Target, a T9SS type A sorting domain-containing protein from Pricia: MRIFYFSLFLLLTFTLTAQEPADFLNGRKLGTSEVKLYPNPTFGGVVNILTQANADKEITVYDVFGEVVLKDQINGKTLDVSRLAPGVYVLQISEGQQTITRKLVVK

Starting binder, a 74-residue helical minibinder: SSSDLVTIIAIAQRLISLAEELKRRSEEGDEEDEEEELFSILVVGKRLRKLGEENGGDELVEAVAREVEEILAN

The predicted pose of the binder on its target:
């Protein structure tokens, strides 16, 4: 988290000296971080991970103790979670250069 | 030892506090802000499990895990 503070501070100082990057950024960032995970909660089976790129994804699922309980590579949006017991999990979704973390509840 | 037990309880309390904070953020609908708490839960949870294994606290660790899951399963 300390690196994020330094990056934010540097961005603030950079934007005070250059206006073209601000105009350039307004249209490009709007949809890049939007990820939908559904159904959540799930009763097992398949969950959908919808991203704007819909590219190949590497999925790592952790329990609340940081143990990997499922690791899969998918070439679309569907992840098979039928092996997961009821509980709460942390999904780490890697697609291209982007890594996204979400909570999954299995009932 | 008693100092190890105090440490395990403190880490357990921190994990429960993180779960309660994550639940509150989920109710506000801000999934991007949840990532920091999720990472913290994994780090603290892993440390709690390791300390439980080293000190014979498996029952306490499992009880804490159930509480965390109960908080977050809403």
């Amino acid at each position: 988290m300390r690196i994020f503070y330094f990056s934010l501070f540097l961005l603030l100082t950079f934007t005070l000296t250059a206006q073209e990057p601000a105009d350039f950024l307004n249209g490009r960032k709007l949809g890049t971080s939007e990820v939908k995970l559904y159904p959540n909660p799930t009763f097992g089976g398949v969950v959908n991970i919808l991203t704007q790129a819909n590219a190949d994804k590497e999925i790592t699922v952790y329990d609340v103790f940081g143990e990997v309980v499922l690791k899969d590579q998918i070439n679309g949006k569907t992840l098979d979670v039928s092996r997961l017991a009821p509980g709460v999990y942390v999904l780490q979704i890697s697609e291209g250069q982007q890594t996204i973390t979400r909570k999954l509840v299995v009932k | 030892s008693s100092s190890d037990l105090v440490t395990i309880i403190a880490i357990a309390q921190r994990l429960i506090s993180l779960a309660e904070e994550l639940k509150r953020r989920s109710e506000e609908g801000d999934e991007e802000d949840e990532e920091e708490e999720l990472f913290s839960i994994l780090v603290v949870g892993k440390r709690l499990r390791k300390l439980g294994e080293e000190n014979g606290g498996d029952e306490l660790v499992e009880a804490v895990a159930r509480e965390v899951e109960e908080i977050l399963a809403n």

The binder's second and third helices lie across target strands bearing Val88, Val90 and Thr101 to Lys103, and against a loop bearing Val64, Phe65 and Glu67. This largely hydrophobic site is flanked by salt bridges to the target's Arg102 and Glu67. Every structure and binding outcome here comes from computation rather than experiment.

## Variant 1

Binder Lys46, which grazes target Phe65, becomes Arg, and Ala65, which rests against that ring, becomes Glu. According to the structural model, the pair decreases binding. Arg46 hydrogen-bonds to the backbone of target Gly66, but binder Leu38, Val61 and Val68 each lose a hydrophobic contact. The charge of Glu65 may sit poorly against Phe65, though neither replacement is isolated.

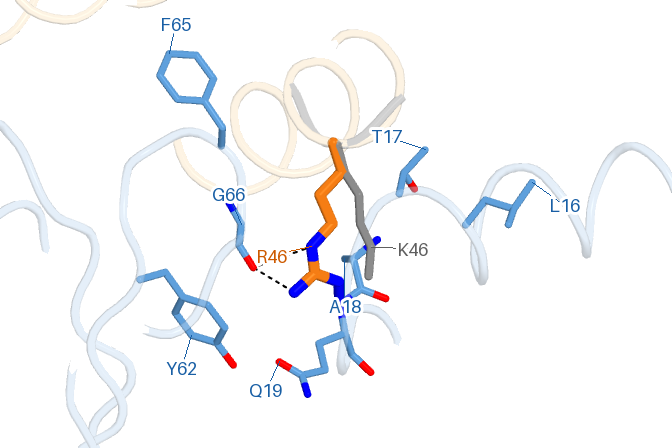
Lys46 to Arg near target Phe65 and Gly66, with the parent overlaid on the new pose, the old side chain gray, the new one orange and target residues blue. Throughout, dashed lines are the polar contacts of just the one model drawn; some don't hold up in repeat predictions, and the text doesn't count them.

## Variant 2

Glu31 to Thr replaces a salt-bridge partner of target Arg102, and Val61 to Leu a neighbor of target Phe65. This variant is predicted to bind better, and it becomes the parent sequence. The pose shifts, Thr31 makes no lasting contact, and Leu61 stays against Phe65. The longer leucine may fit the ring better, and the lost salt bridge appears dispensable.

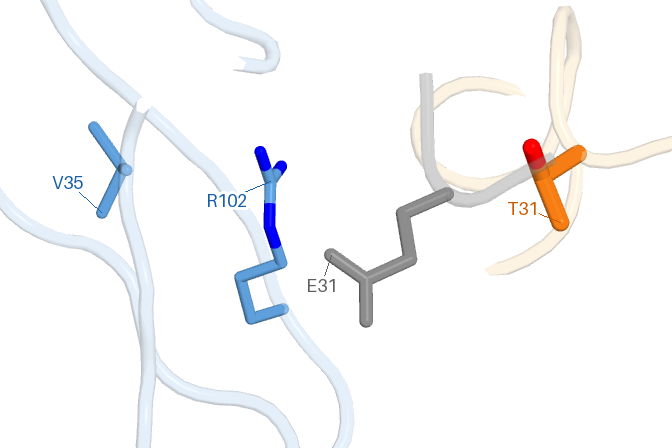
Glu31 to Thr, with target Val35 and Arg102.

## Variant 3

Leu42 to Ile alters a contact with target Tyr62 and Val90, while Gly45 to Phe adds a ring where the binder skims target Val64 and Phe65. Once both are introduced, the binder is predicted to be far weaker. No reliable pose emerges. There may be no room for a ring at 45, or the branched isoleucine may fit poorly.

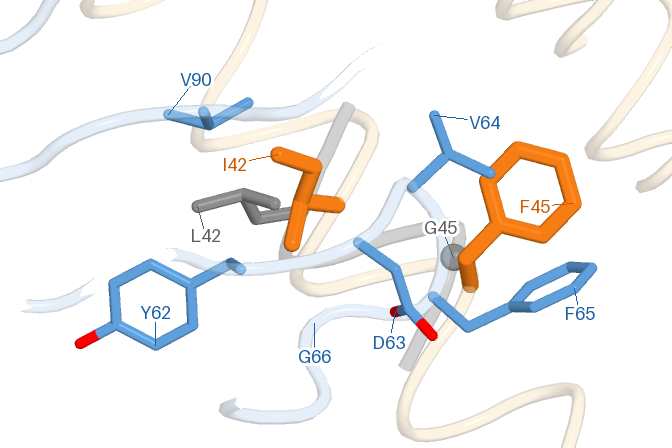
Leu42 to Ile and Gly45 to Phe, overlaid on the parent's pose near target Tyr62, Val64, Phe65 and Val90.

## Variant 4

Consider Ala65 to Pro and Glu69 to Ala, at residues touching target Phe65 and Val88 respectively. Together they greatly worsen predicted binding, and the binder's placement becomes uncertain. Proline lacks the backbone NH a helix needs and may distort the third helix, while alanine offers Val88 less surface.

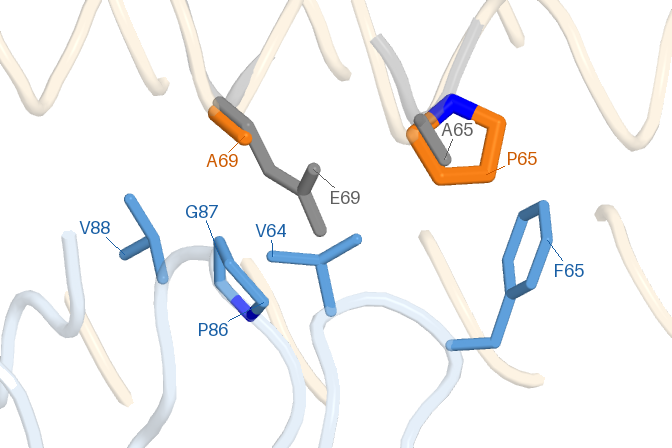
Ala65 to Pro and Glu69 to Ala, with target Phe65 and Val88.

## Variant 5

Leu15, beside target Phe65, becomes Phe. Glu35, which hydrogen-bonds to the backbone of target Thr101 and pairs with Arg102, becomes Tyr. These replacements make the modelled binding much worse. The pose shifts and Phe15 additionally reaches target Val64, but Tyr35 only leans on Thr101. The lost polar bonds or the added bulk could be responsible.

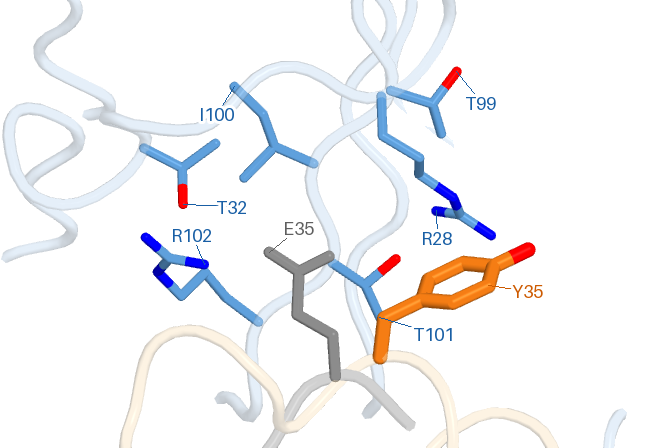
Glu35 to Tyr, with target Thr101 and Arg102.

## Variant 6

Arg49 to Met replaces a residue that lies against target Phe65 and forms a salt bridge with Glu67. In the model, this decreases binding. Met49 keeps only the Phe65 contact, and a neutral side chain presumably suits the acidic neighborhood less well.

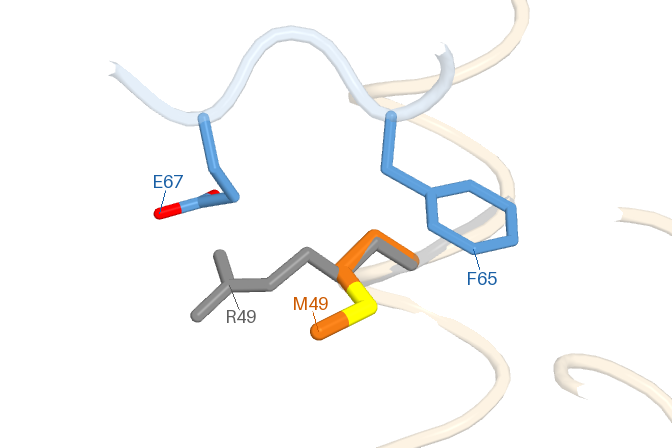
Arg49 to Met, with target Phe65 and Glu67.

## Variant 7

Ile41, just within reach of target Val64, becomes Lys, and Glu69, against target Val88, becomes Asn. The variant is expected to bind far worse. The model finds no dependable pose. A charge near Val64 and a shorter polar group at Val88 are both plausible mismatches with these nonpolar residues.

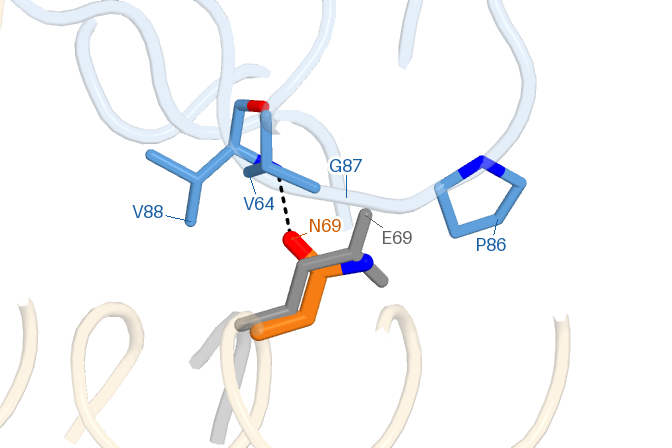
Glu69 to Asn, with target Gly87 and Val88.

## Variant 8

Arg49 to Lys revisits the residue touching target Phe65 and Glu67. With lysine in place, the binder is predicted to be tighter, and the replacement enters the parent sequence. Like methionine, Lys49 contacts only Phe65 and forms no salt bridge, so the contacts do not explain the gain. Its positive charge may still attract Glu67 from a distance.

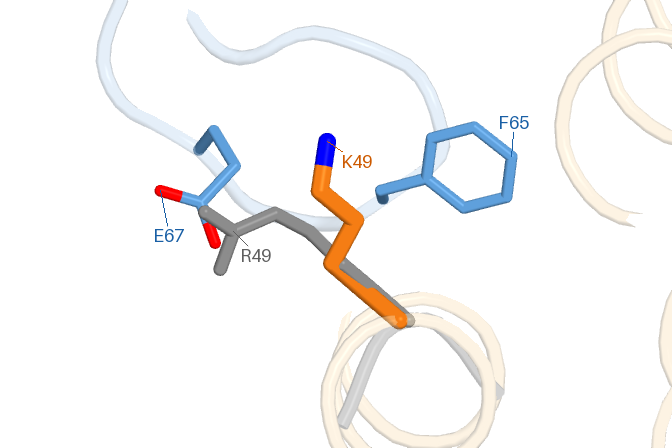
Arg49 to Lys, with target Phe65 and Glu67.

## Variant 9

Take Glu35 to Lys, at the partner of target Thr101 and Arg102, with Val68 to Met, beside target Val64. The pair leaves predicted binding about the same, and the parent sequence stands. Lys35 loses the salt bridge but still touches Thr101 and hydrogen-bonds to the backbone of target Thr99, which may compensate. Met68 stays against Val64.

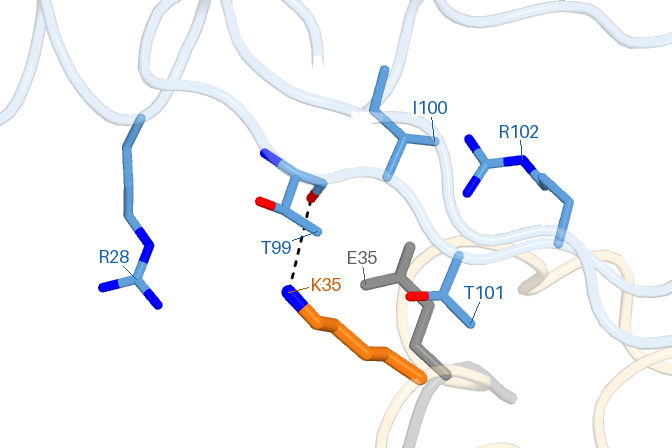
Glu35 to Lys, with target Thr99, Thr101 and Arg102.

## Variant 10

Glu35 to Phe again replaces the partner of target Thr101 and Arg102, while Ala73 to Met enlarges a residue that brushes target Val88, Val105 and Lys107. The combination makes computed binding worse. Met73 settles against all three and Gly87, but binder Leu72 loses its backbone hydrogen bond to target Lys103. Phe35, like tyrosine, makes no polar bond, which may outweigh the added packing.

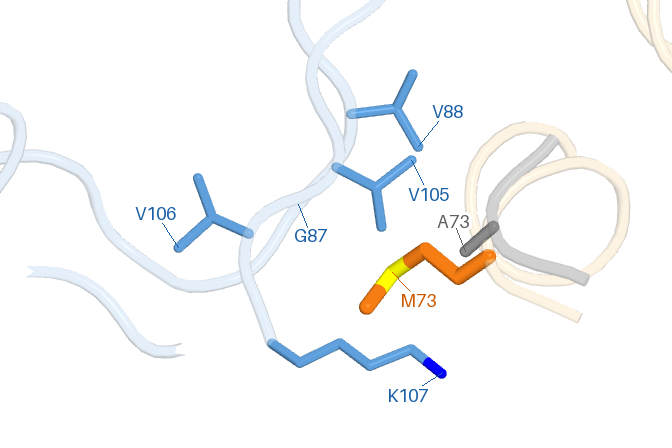
Ala73 to Met, with target Val88, Val105 and Lys107.

## Variant 11

Gly45 becomes Lys and Leu48 becomes Arg. Both lightly touch target Phe65, and Gly45 also skims Val64. According to the model, binding decreases sharply, and no trustworthy pose remains. Two long, charged side chains likely crowd this hydrophobic loop tip.

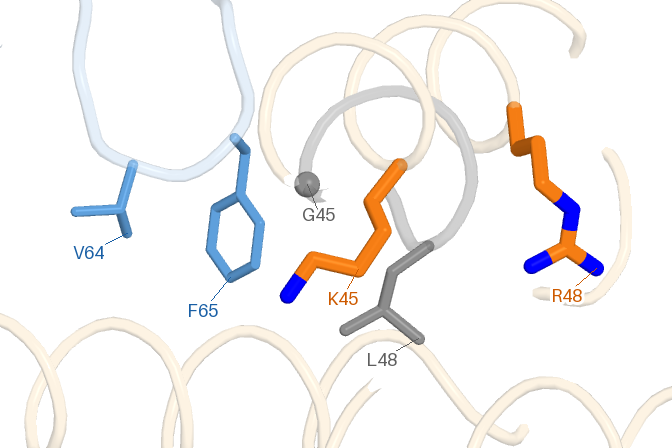
Gly45 to Lys and Leu48 to Arg, overlaid on the parent's pose near target Val64 and Phe65.

## Variant 12

Lys46, whose backbone now hydrogen-bonds to that of target Phe65, becomes Arg, and Glu69, against target Val88, becomes Tyr. This variant is predicted to bind the target better, and both replacements are carried forward.

Arg46 keeps the backbone bond, adds one to target Gly66, forms a salt bridge with Asp23 and lies against Phe24. Tyr69 covers target Gly87 and Val88, where a flat ring plausibly fits better than a carboxylate. Binder Val68 moves from target Val64 to Val88, and a backbone bond from Ala73 to target Lys107 replaces the one from Leu72 to Lys103. Arg46 also appears in the first variant, which is predicted to be weaker than its parent, so it cannot be credited alone.

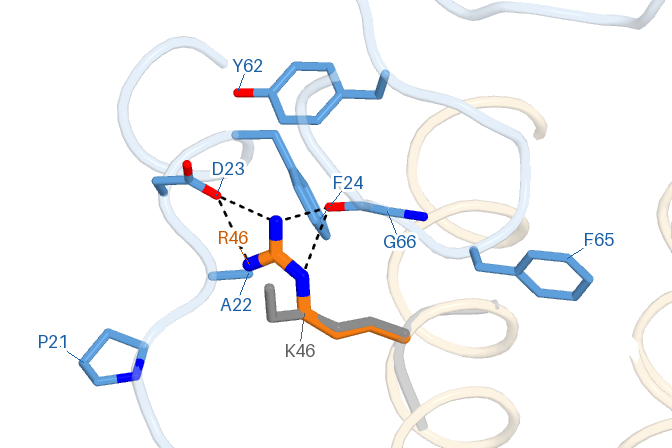
Lys46 to Arg near target Asp23, Phe24, Phe65 and Gly66, with the parent overlaid on the new pose.

## Variant 13

Val64 to Thr changes a binder residue at the fringe of target Phe65. Once it is introduced, predicted binding is neither clearly tighter nor weaker, and the parent sequence stays. Thr64 has no persistent contact and binder Leu15 loses touch with Phe65, suggesting that these peripheral contacts contribute little.

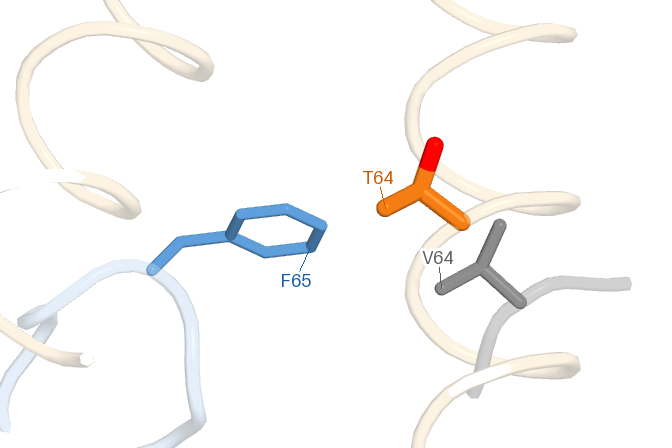
Binder Val64 to Thr, with target Phe65.

## Variant 14

Consider Ser3 to Pro, away from the interface, and Ala73 to Gln, whose backbone bonds to target Lys107. They leave modelled binding essentially alone and are not kept. Pro3 stays clear of the target and Gln73 retains the bond, presumably because it does not require a particular side chain.

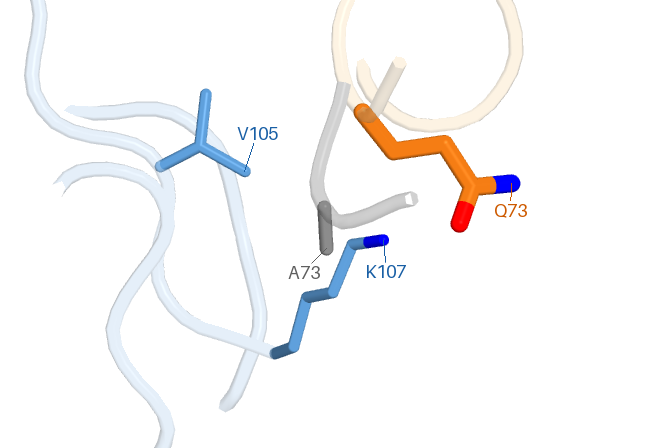
Ala73 to Gln, with target Val105 and Lys107.

## Variant 15

Ile41, now resting on target Val64, becomes Gln, and Tyr69, over target Gly87 and Val88, becomes Leu. The pair makes predicted binding far worse. Gln41 scarcely reaches Val64, whereas Leu69 keeps both contacts and adds target Pro86. The weakened packing at 41 is a plausible cause, though losing the ring may also matter.

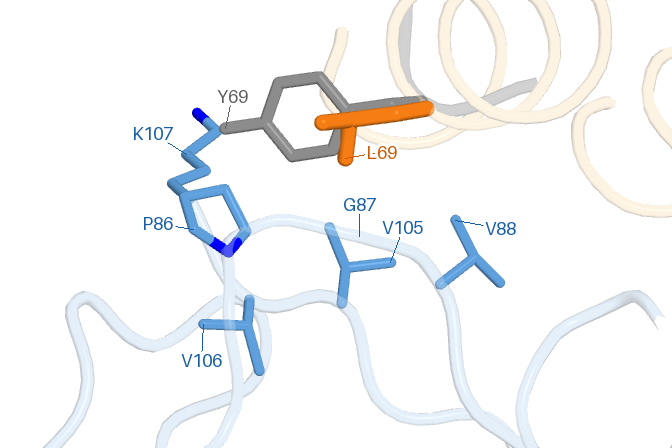
Tyr69 to Leu, with target Pro86, Gly87 and Val88.

## Variant 16

Asn55 to Ala, outside the interface, accompanies Ala73 to Gln, at the backbone contact with target Lys107. The model shows binding largely unaffected, so the parent sequence is retained. Ala55 makes no steady contact, and Gln73 this time loses the bond and only brushes target Pro41, Val105 and Lys107. That bond appears to matter little.

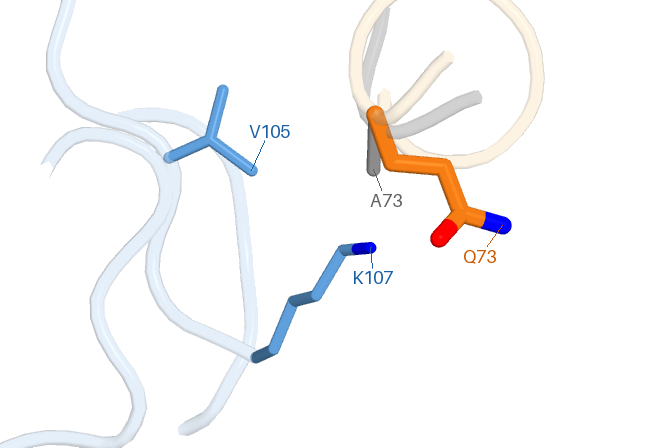
Ala73 to Gln beside target Val105 and Lys107.

## What the target favors

The best design is variant 12, which carries Glu31 to Thr, Lys46 to Arg, Arg49 to Lys, Val61 to Leu and Glu69 to Tyr. It is predicted to bind far better than the starting binder, with a confidently modelled interface.

Final sequence: SSSDLVTIIAIAQRLISLAEELKRRSEEGDTEDEEEELFSILVVGRRLKKLGEENGGDELLEAVAREVYEILAN

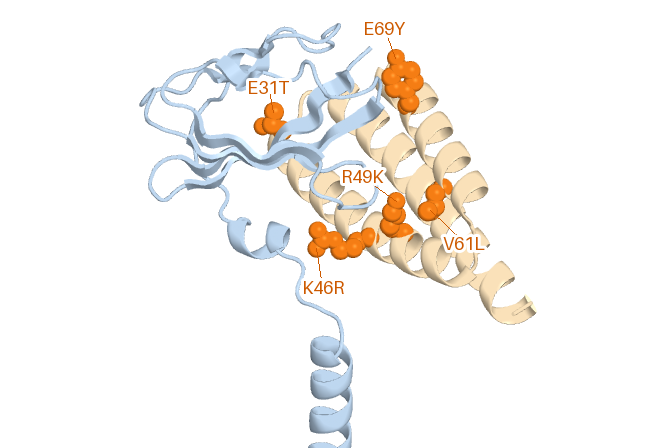
The final complex, with the target pale blue, the binder pale orange and side chains that differ from the start as orange spheres.

The predictions favor hydrophobic coverage of the target's loop and strands. Binder Leu15, Leu61 and Ala65 surround target Phe65, and Ile41 meets Val64. Binder Val68, Tyr69 and Leu72 cover target Val88, while Leu38 and Leu42 cover Val90. Binder Phe39, Leu42 and Val43 also meet target Phe24.

At the edges, the predictions favor long polar side chains on the binder: Arg46 toward target Asp23 and Gly66, and a hydrogen-bonding Glu or Lys at 35 near target Thr101. Lys49 is preferred over Arg or Met, the only predicted gain traced to a single replacement. Binder positions 3, 55 and 64 appear tolerant, and 73 accepts Gln.

The predictions argue against bulk at binder position 45, polar or charged residues at 41, Arg at 48, Pro or Glu at 65, aromatic rings at 35, and Ala, Asn or Leu at 69. Each of these was tried alongside another replacement, so the individual blame remains uncertain.